# Fitting a nanobody to a Pseudomonas AlpA family protein

How does a binder grip a surface where long, positively charged arginines surround a few hydrophobic side chains? That is the problem posed by this site on an AlpA family phage regulatory protein from Pseudomonas. All structures and binding effects here come from prediction, not laboratory measurement.

Target sequence: MSQAEVTESQRTVDELLPTRLVEKATGLERQTLVRLPGFPRFVVLSMRADGRPAKIAWLKSEVDAWILARAAQRKPTQAPTEPA

Starting nanobody: QVQLVESGGGLVQTGGSLRLSCAASGRTSSIFDVGWFRQAPGKEREFVSSILWITGETFYANSVKGRFTISRDNAKNTVYLQMNSLKAEDTAVYYCAARTDPDDDSEKNGGMDYWGQGTQVTVSS

Numbering runs sequentially along each chain, without an antibody scheme. Each step changes one binder residue in the baseline, the best design so far.

## Step 1: I54V

Binder I54, in CDR2, rests against V34 on a target helix. Does I54V sacrifice binding strength?

No, predicted strength is preserved. Valine still reaches target V34, so the extra carbon seems dispensable. The baseline stays.

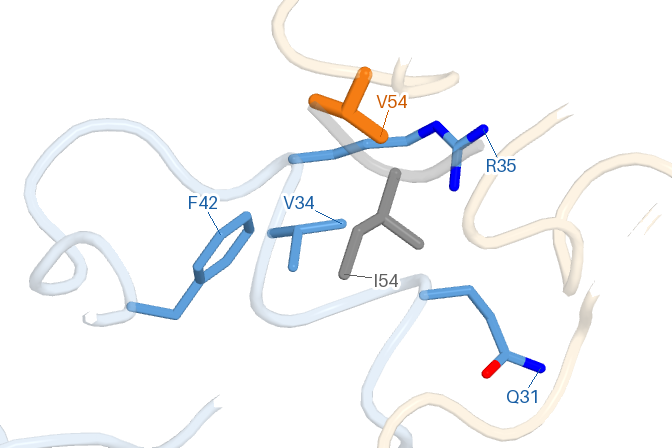
I54V near target Q31, V34, R35 and F42, with the old side chain gray, the new one orange and target residues blue. The close-ups each come from a single predicted structure, whose polar contacts are dashed; the text counts only contacts that most of the models share.

## Step 2: S29F

Binder S29, in CDR1, only grazes target Q31. Could S29F boost affinity?

No, predicted binding stays level. Phenylalanine lies against target Q31 and makes a backbone hydrogen bond to it, but these contacts bring no evident gain. The change is dropped.

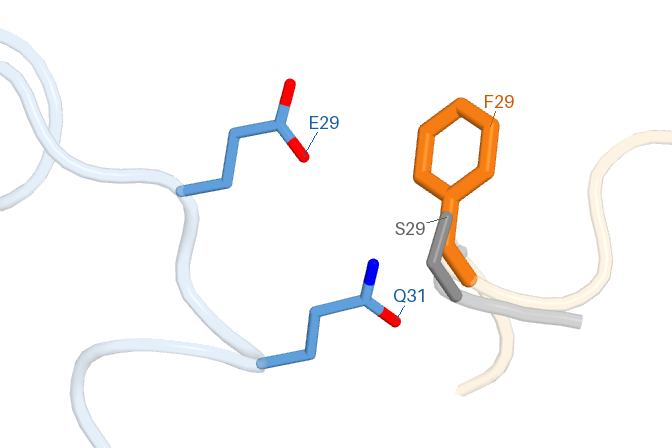
S29F with target E29 and Q31.

## Step 3: S29V

S29V puts a small branched side chain where serine skims target Q31. Is this an improvement over the baseline?

No, it is predicted to be on par. Valine makes equally faint contact, and a new touch between binder I54 and target R35 apparently adds little.

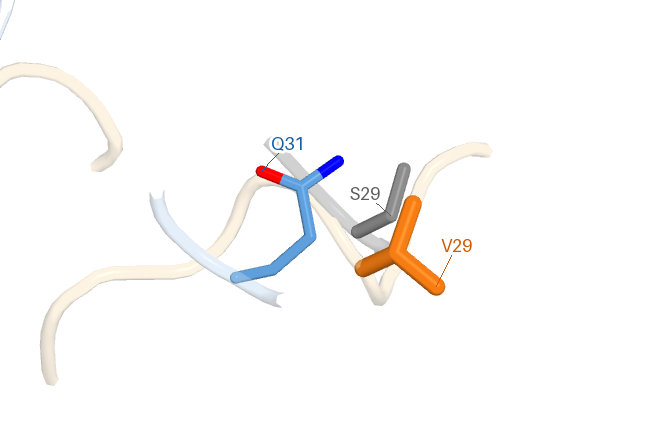
S29V beside target Q31.

## Step 4: E107D

Binder E107, in CDR3, forms a salt bridge with R48 in a target loop. Will E107D let the binder engage more strongly?

No, about as strongly in the model. Some other CDR3 contacts lapse, but the shorter acid keeps the bridge, suggesting that either length serves here. E107 stays.

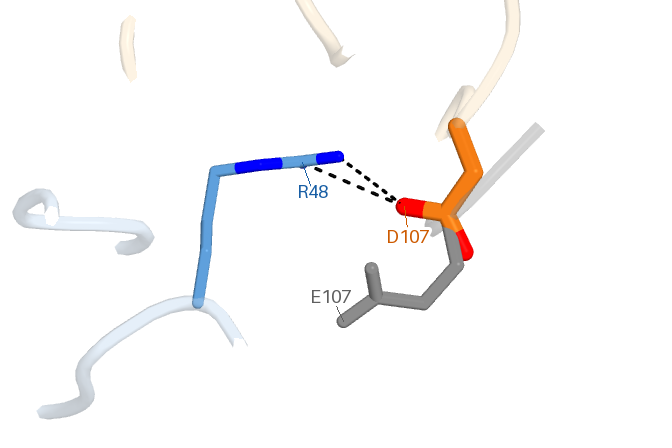
E107D with target R48.

## Step 5: S29M

S29M replaces the serine at the edge of target Q31 with a long, flexible side chain. Would this count as affinity maturation?

No, computed affinity stays flat. Methionine lies along target Q31 and R35, and binder D101 gains a salt bridge with target R30. More contacts need not mean a better design, and S29 remains.

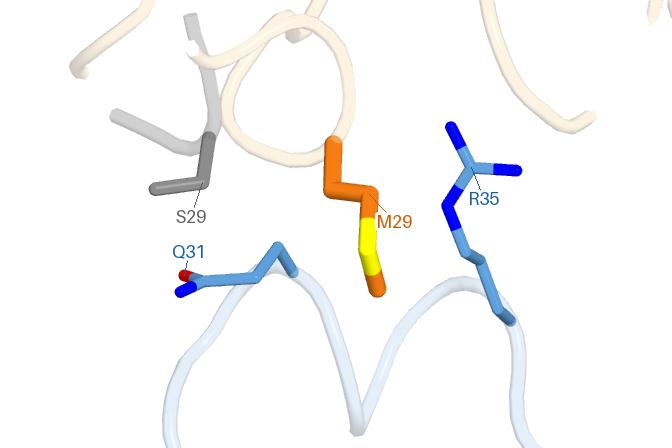
S29M with target Q31 and R35.

## Step 6: D33E

Binder D33, in CDR1, has no lasting contact with the target. Does D33E sacrifice binding strength?

No, predicted strength improves. Glutamate forms a salt bridge with target R52, probably because its extra methylene brings the same charge within reach. The design gains even though binder E107 loses its bridge to target R48. D33E joins the baseline.

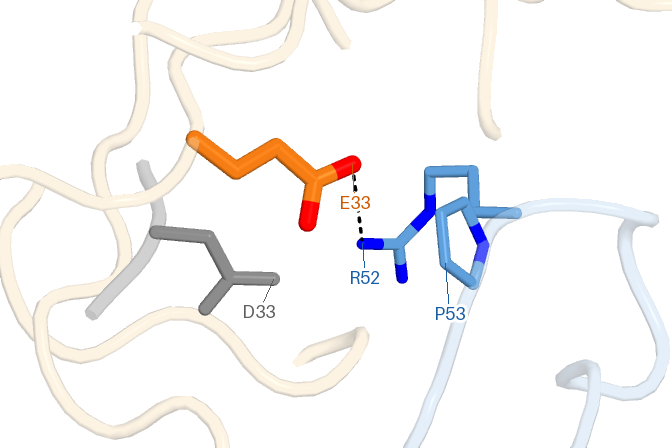
D33E with target R52 and P53.

## Step 7: R27H

Binder R27, in CDR1, brushes target Q31. Could R27H boost affinity?

No, binding is expected to stay level. Histidine makes no stable contact, while binder D103 picks up a salt bridge with target R20. The arginine probably contributed little, but it stays.

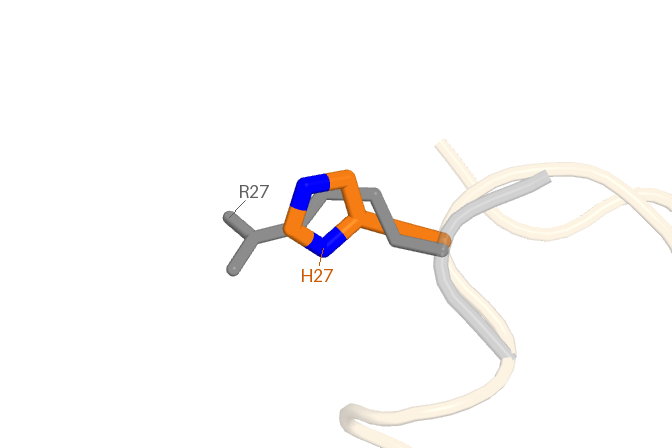
R27H, with the old binder overlaid on the new pose and no target residue close enough to draw.

## Step 8: S29F

With E33 in place, binder S29 lightly touches target Q31 and R35. Is S29F an improvement over this baseline?

Yes, a predicted improvement. F29 makes a backbone hydrogen bond to target R35, binder E33 settles against target R52, and binder T100 shifts its backbone hydrogen bond from target R30 to Q31. The same change was neutral in step 2, so its benefit seems to depend on E33, perhaps through an adjusted pose. It is carried forward.

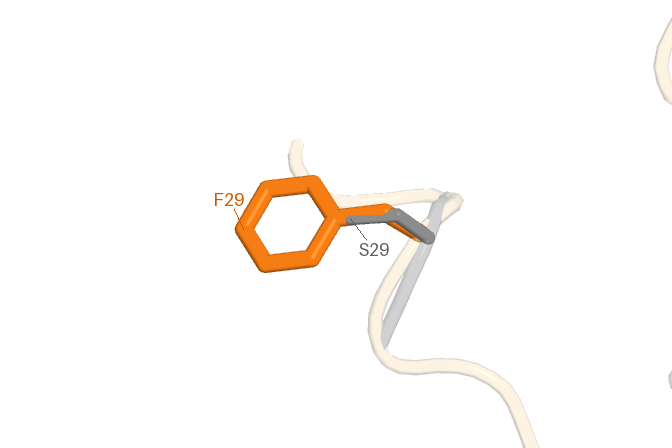
S29F, with the old binder overlaid on the new pose and no target residue near enough to show.

## Step 9: N109E

Binder N109, in CDR3, has no regular partner on the target. Will N109E make the binder engage more strongly?

No, the model has it binding about as strongly. Glutamate finds no partner either, so negative charge alone seems insufficient, even against this basic site. N109 stays.

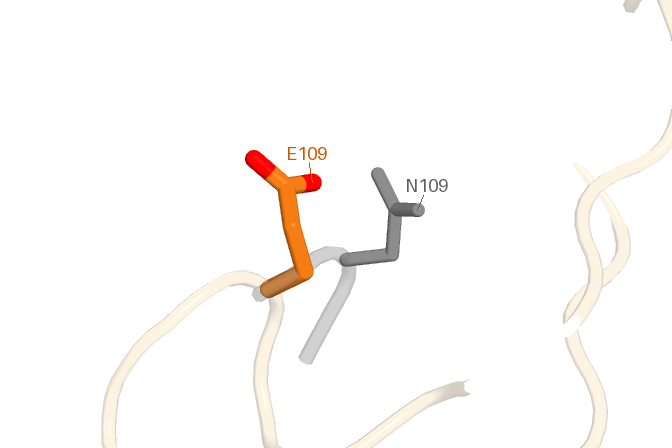
N109E, with no target residue within drawing range.

## Step 10: R99L

Binder R99, in CDR3, hydrogen bonds to the backbone of target P53 while sitting near the like charge of target R52. Would R99L mature affinity?

No, it erodes predicted affinity severely, and the binder can no longer be placed reliably. Leucine removes the like charge, but its side chain cannot donate hydrogen bonds. Arginine may anchor the target loop or support CDR3, though without a trustworthy pose the cause is uncertain. R99 stays.

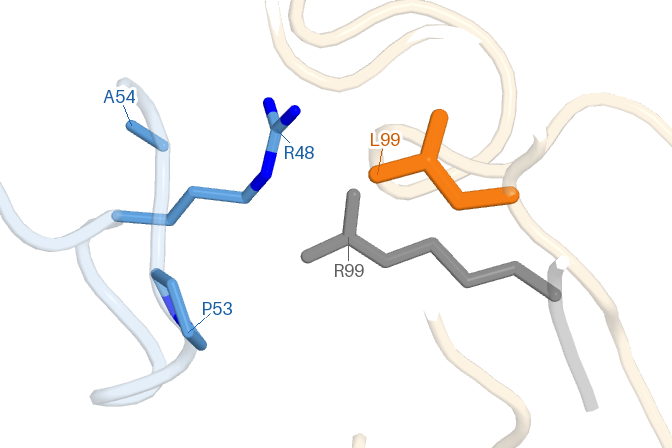
R99L with target R48, P53 and A54.

## Step 11: D105E

Binder D105, in CDR3, forms a salt bridge with K55 on a target strand. Does D105E sacrifice binding strength?

No, computed strength holds. Glutamate rests against target K55 without the bridge, suggesting that this charge pair matters little. The baseline stands.

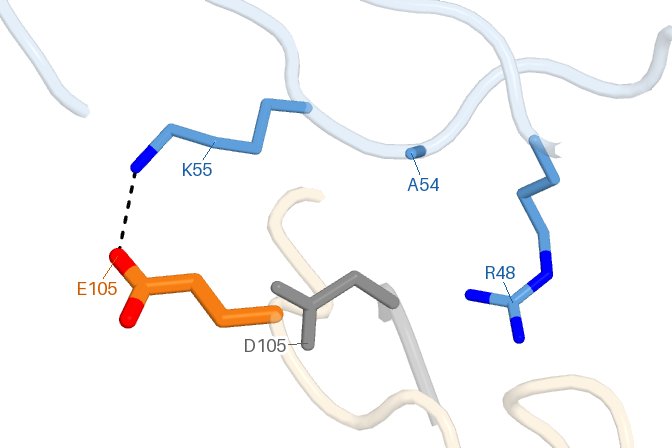
D105E with target R48, A54 and K55.

## Step 12: M112W

Binder M112, in CDR3, lies against target R52. Could M112W boost affinity?

No, it reduces predicted binding. Tryptophan still touches target R52, but binder E33 loses its packing there and binder G110 its backbone hydrogen bond. The rigid indole probably crowds a spot that flexible methionine fits, so M112 is retained.

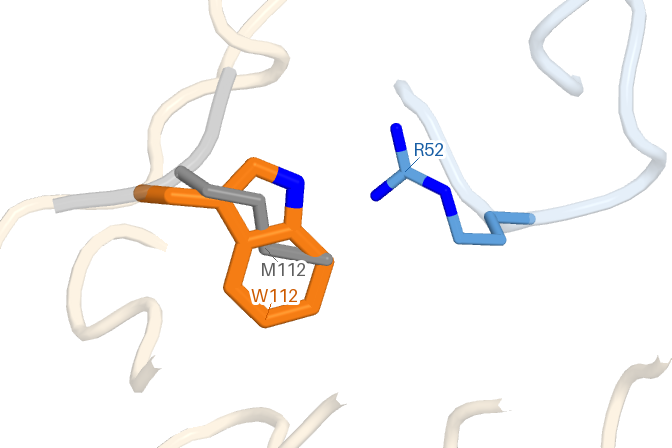
M112W against target R52.

## Step 13: T55Y

Binder T55, in CDR2, touches target F42. Is T55Y an improvement over the baseline?

Yes, the model favors it. Tyrosine spans target V34, R41 and F42, and binder E57 gains a salt bridge with target R41, while binder D105 loses its bridge. The ring likely covers hydrophobic surface that threonine could not reach. T55Y is kept.

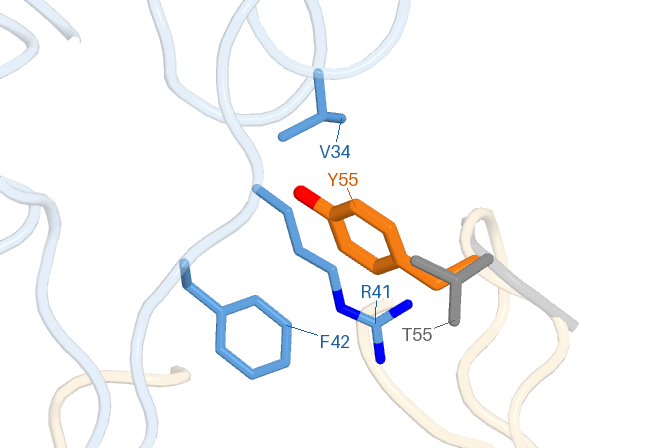
T55Y with target V34, R41 and F42, the old binder overlaid on the new pose.

## Step 14: D104S

Binder D104, in CDR3, makes a backbone hydrogen bond to target R48. Will D104S let the binder engage more strongly?

Yes, more strongly in the prediction. Serine keeps that bond, and binder T100 regains its backbone bond to target R30. The contacts do not fully explain the gain, though removing an unpaired charge may ease repulsion between binder D103 and D105 and the residue they flank. D104S enters the baseline.

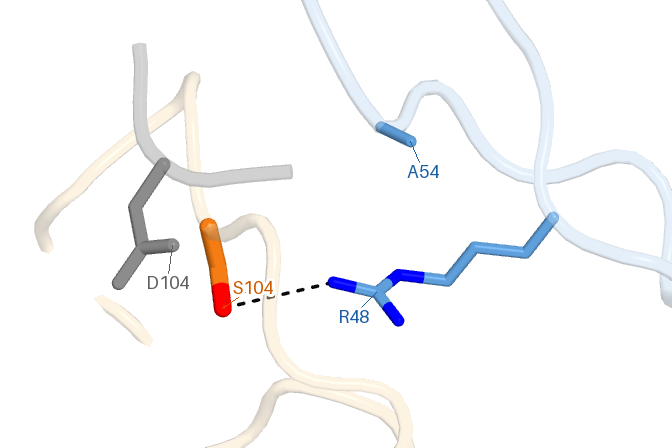
D104S with target R48 and A54.

## Step 15: S30E

Binder S30, in CDR1, hydrogen bonds to target Q31 and makes a backbone bond to target R30. Would S30E mature affinity?

No, predicted affinity stays flat. The backbone bond survives, the Q31 bond goes, and glutamate forms no salt bridge. Side chain identity seems secondary here, and S30 stays.

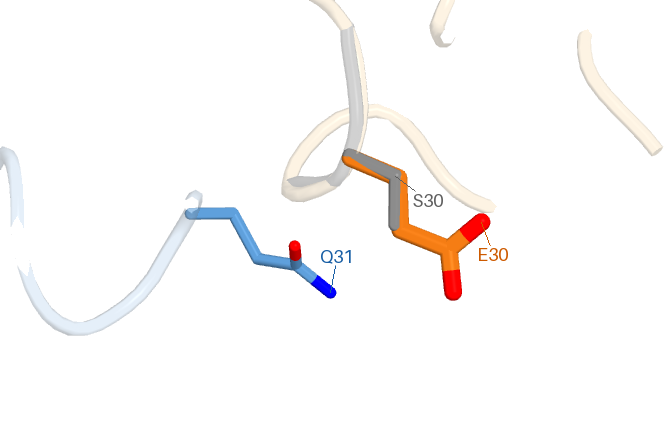
S30E beside target Q31.

## Step 16: F29S

Binder F29 now lies across target Q31, T32 and R35, with a backbone hydrogen bond to R35. Does reverting it with F29S sacrifice binding strength?

Yes, predicted strength falls sharply. Serine touches only target Q31, and binder S30 loses its hydrogen bond there. The ring, neutral in the starting design, now appears important for seating CDR1 on the helix. F29 stays.

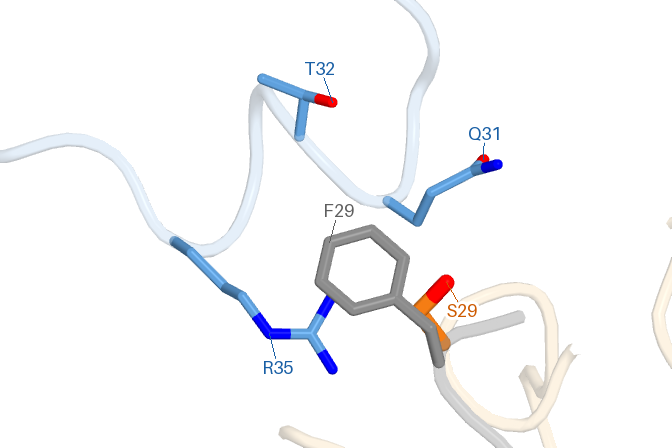
F29S with target Q31, T32 and R35.

## Step 17: G110F

Binder G110, in CDR3, makes a backbone hydrogen bond to target R52. Could G110F boost affinity?

No, modelled binding stays level. Phenylalanine keeps that bond and adds a backbone bond to target R48. The ring gains no packing, so it seems merely tolerated and is not adopted.

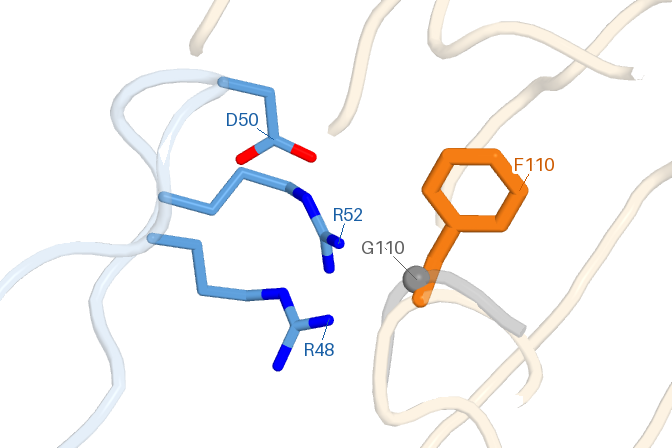
G110F with target R48, D50 and R52.

## Step 18: S106G

Binder S106, in CDR3, makes a backbone hydrogen bond to target R48. Is S106G an improvement over the baseline?

No, the two are predicted to be on par. Glycine keeps the bond, which evidently needs no serine side chain. The baseline is unchanged.

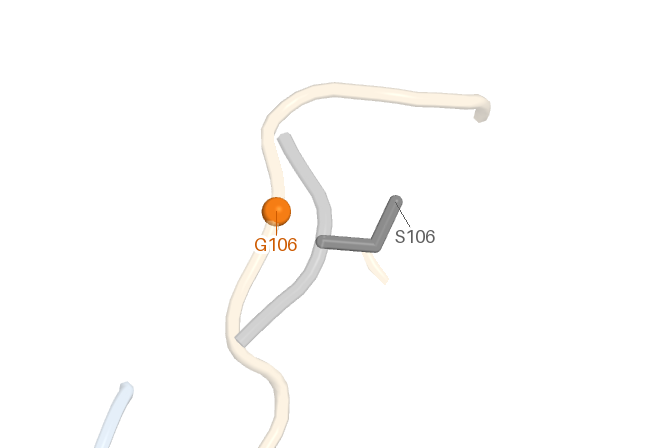
S106G, with no target residue close enough to draw.

## What this target wants

The best design carries S29F/D33E/T55Y/D104S. It is predicted to bind far better than the start, with a confidently modelled interface.

Final nanobody: QVQLVESGGGLVQTGGSLRLSCAASGRTFSIFEVGWFRQAPGKEREFVSSILWIYGETFYANSVKGRFTISRDNAKNTVYLQMNSLKAEDTAVYYCAARTDPDSDSEKNGGMDYWGQGTQVTVSS

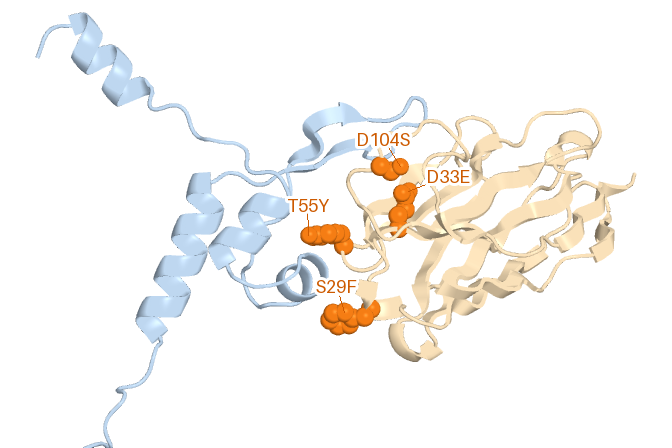
The final complex, with the target pale blue, the binder pale orange and the changed side chains as orange spheres.

The predictions favor aromatic rings where there is surface to cover: binder F29 on the target helix at Q31, T32 and R35, once E33 is present, and binder Y55 over target V34, R41 and F42. Binder F32, L52 and I54 extend this hydrophobic contact, with valine also acceptable at 54.

They favor acids that reach a specific arginine. Binder E33 pairs with target R52, where aspartate seems too short, while binder E57 pairs with target R41 and binder E107 with target R48. Binder F47 and F59 also flank target R52.

CDR3 holds on largely through backbone hydrogen bonds, from binder T100, S104, S106 and G110. Serine is preferred to aspartate at 104, while 106 and 110 tolerate the substitutions tried.

The predictions argue against leucine in place of binder R99, tryptophan at binder position 112, and a return to serine at 29. Added acids without a partner, as at binder positions 30 and 109, bring no predicted benefit.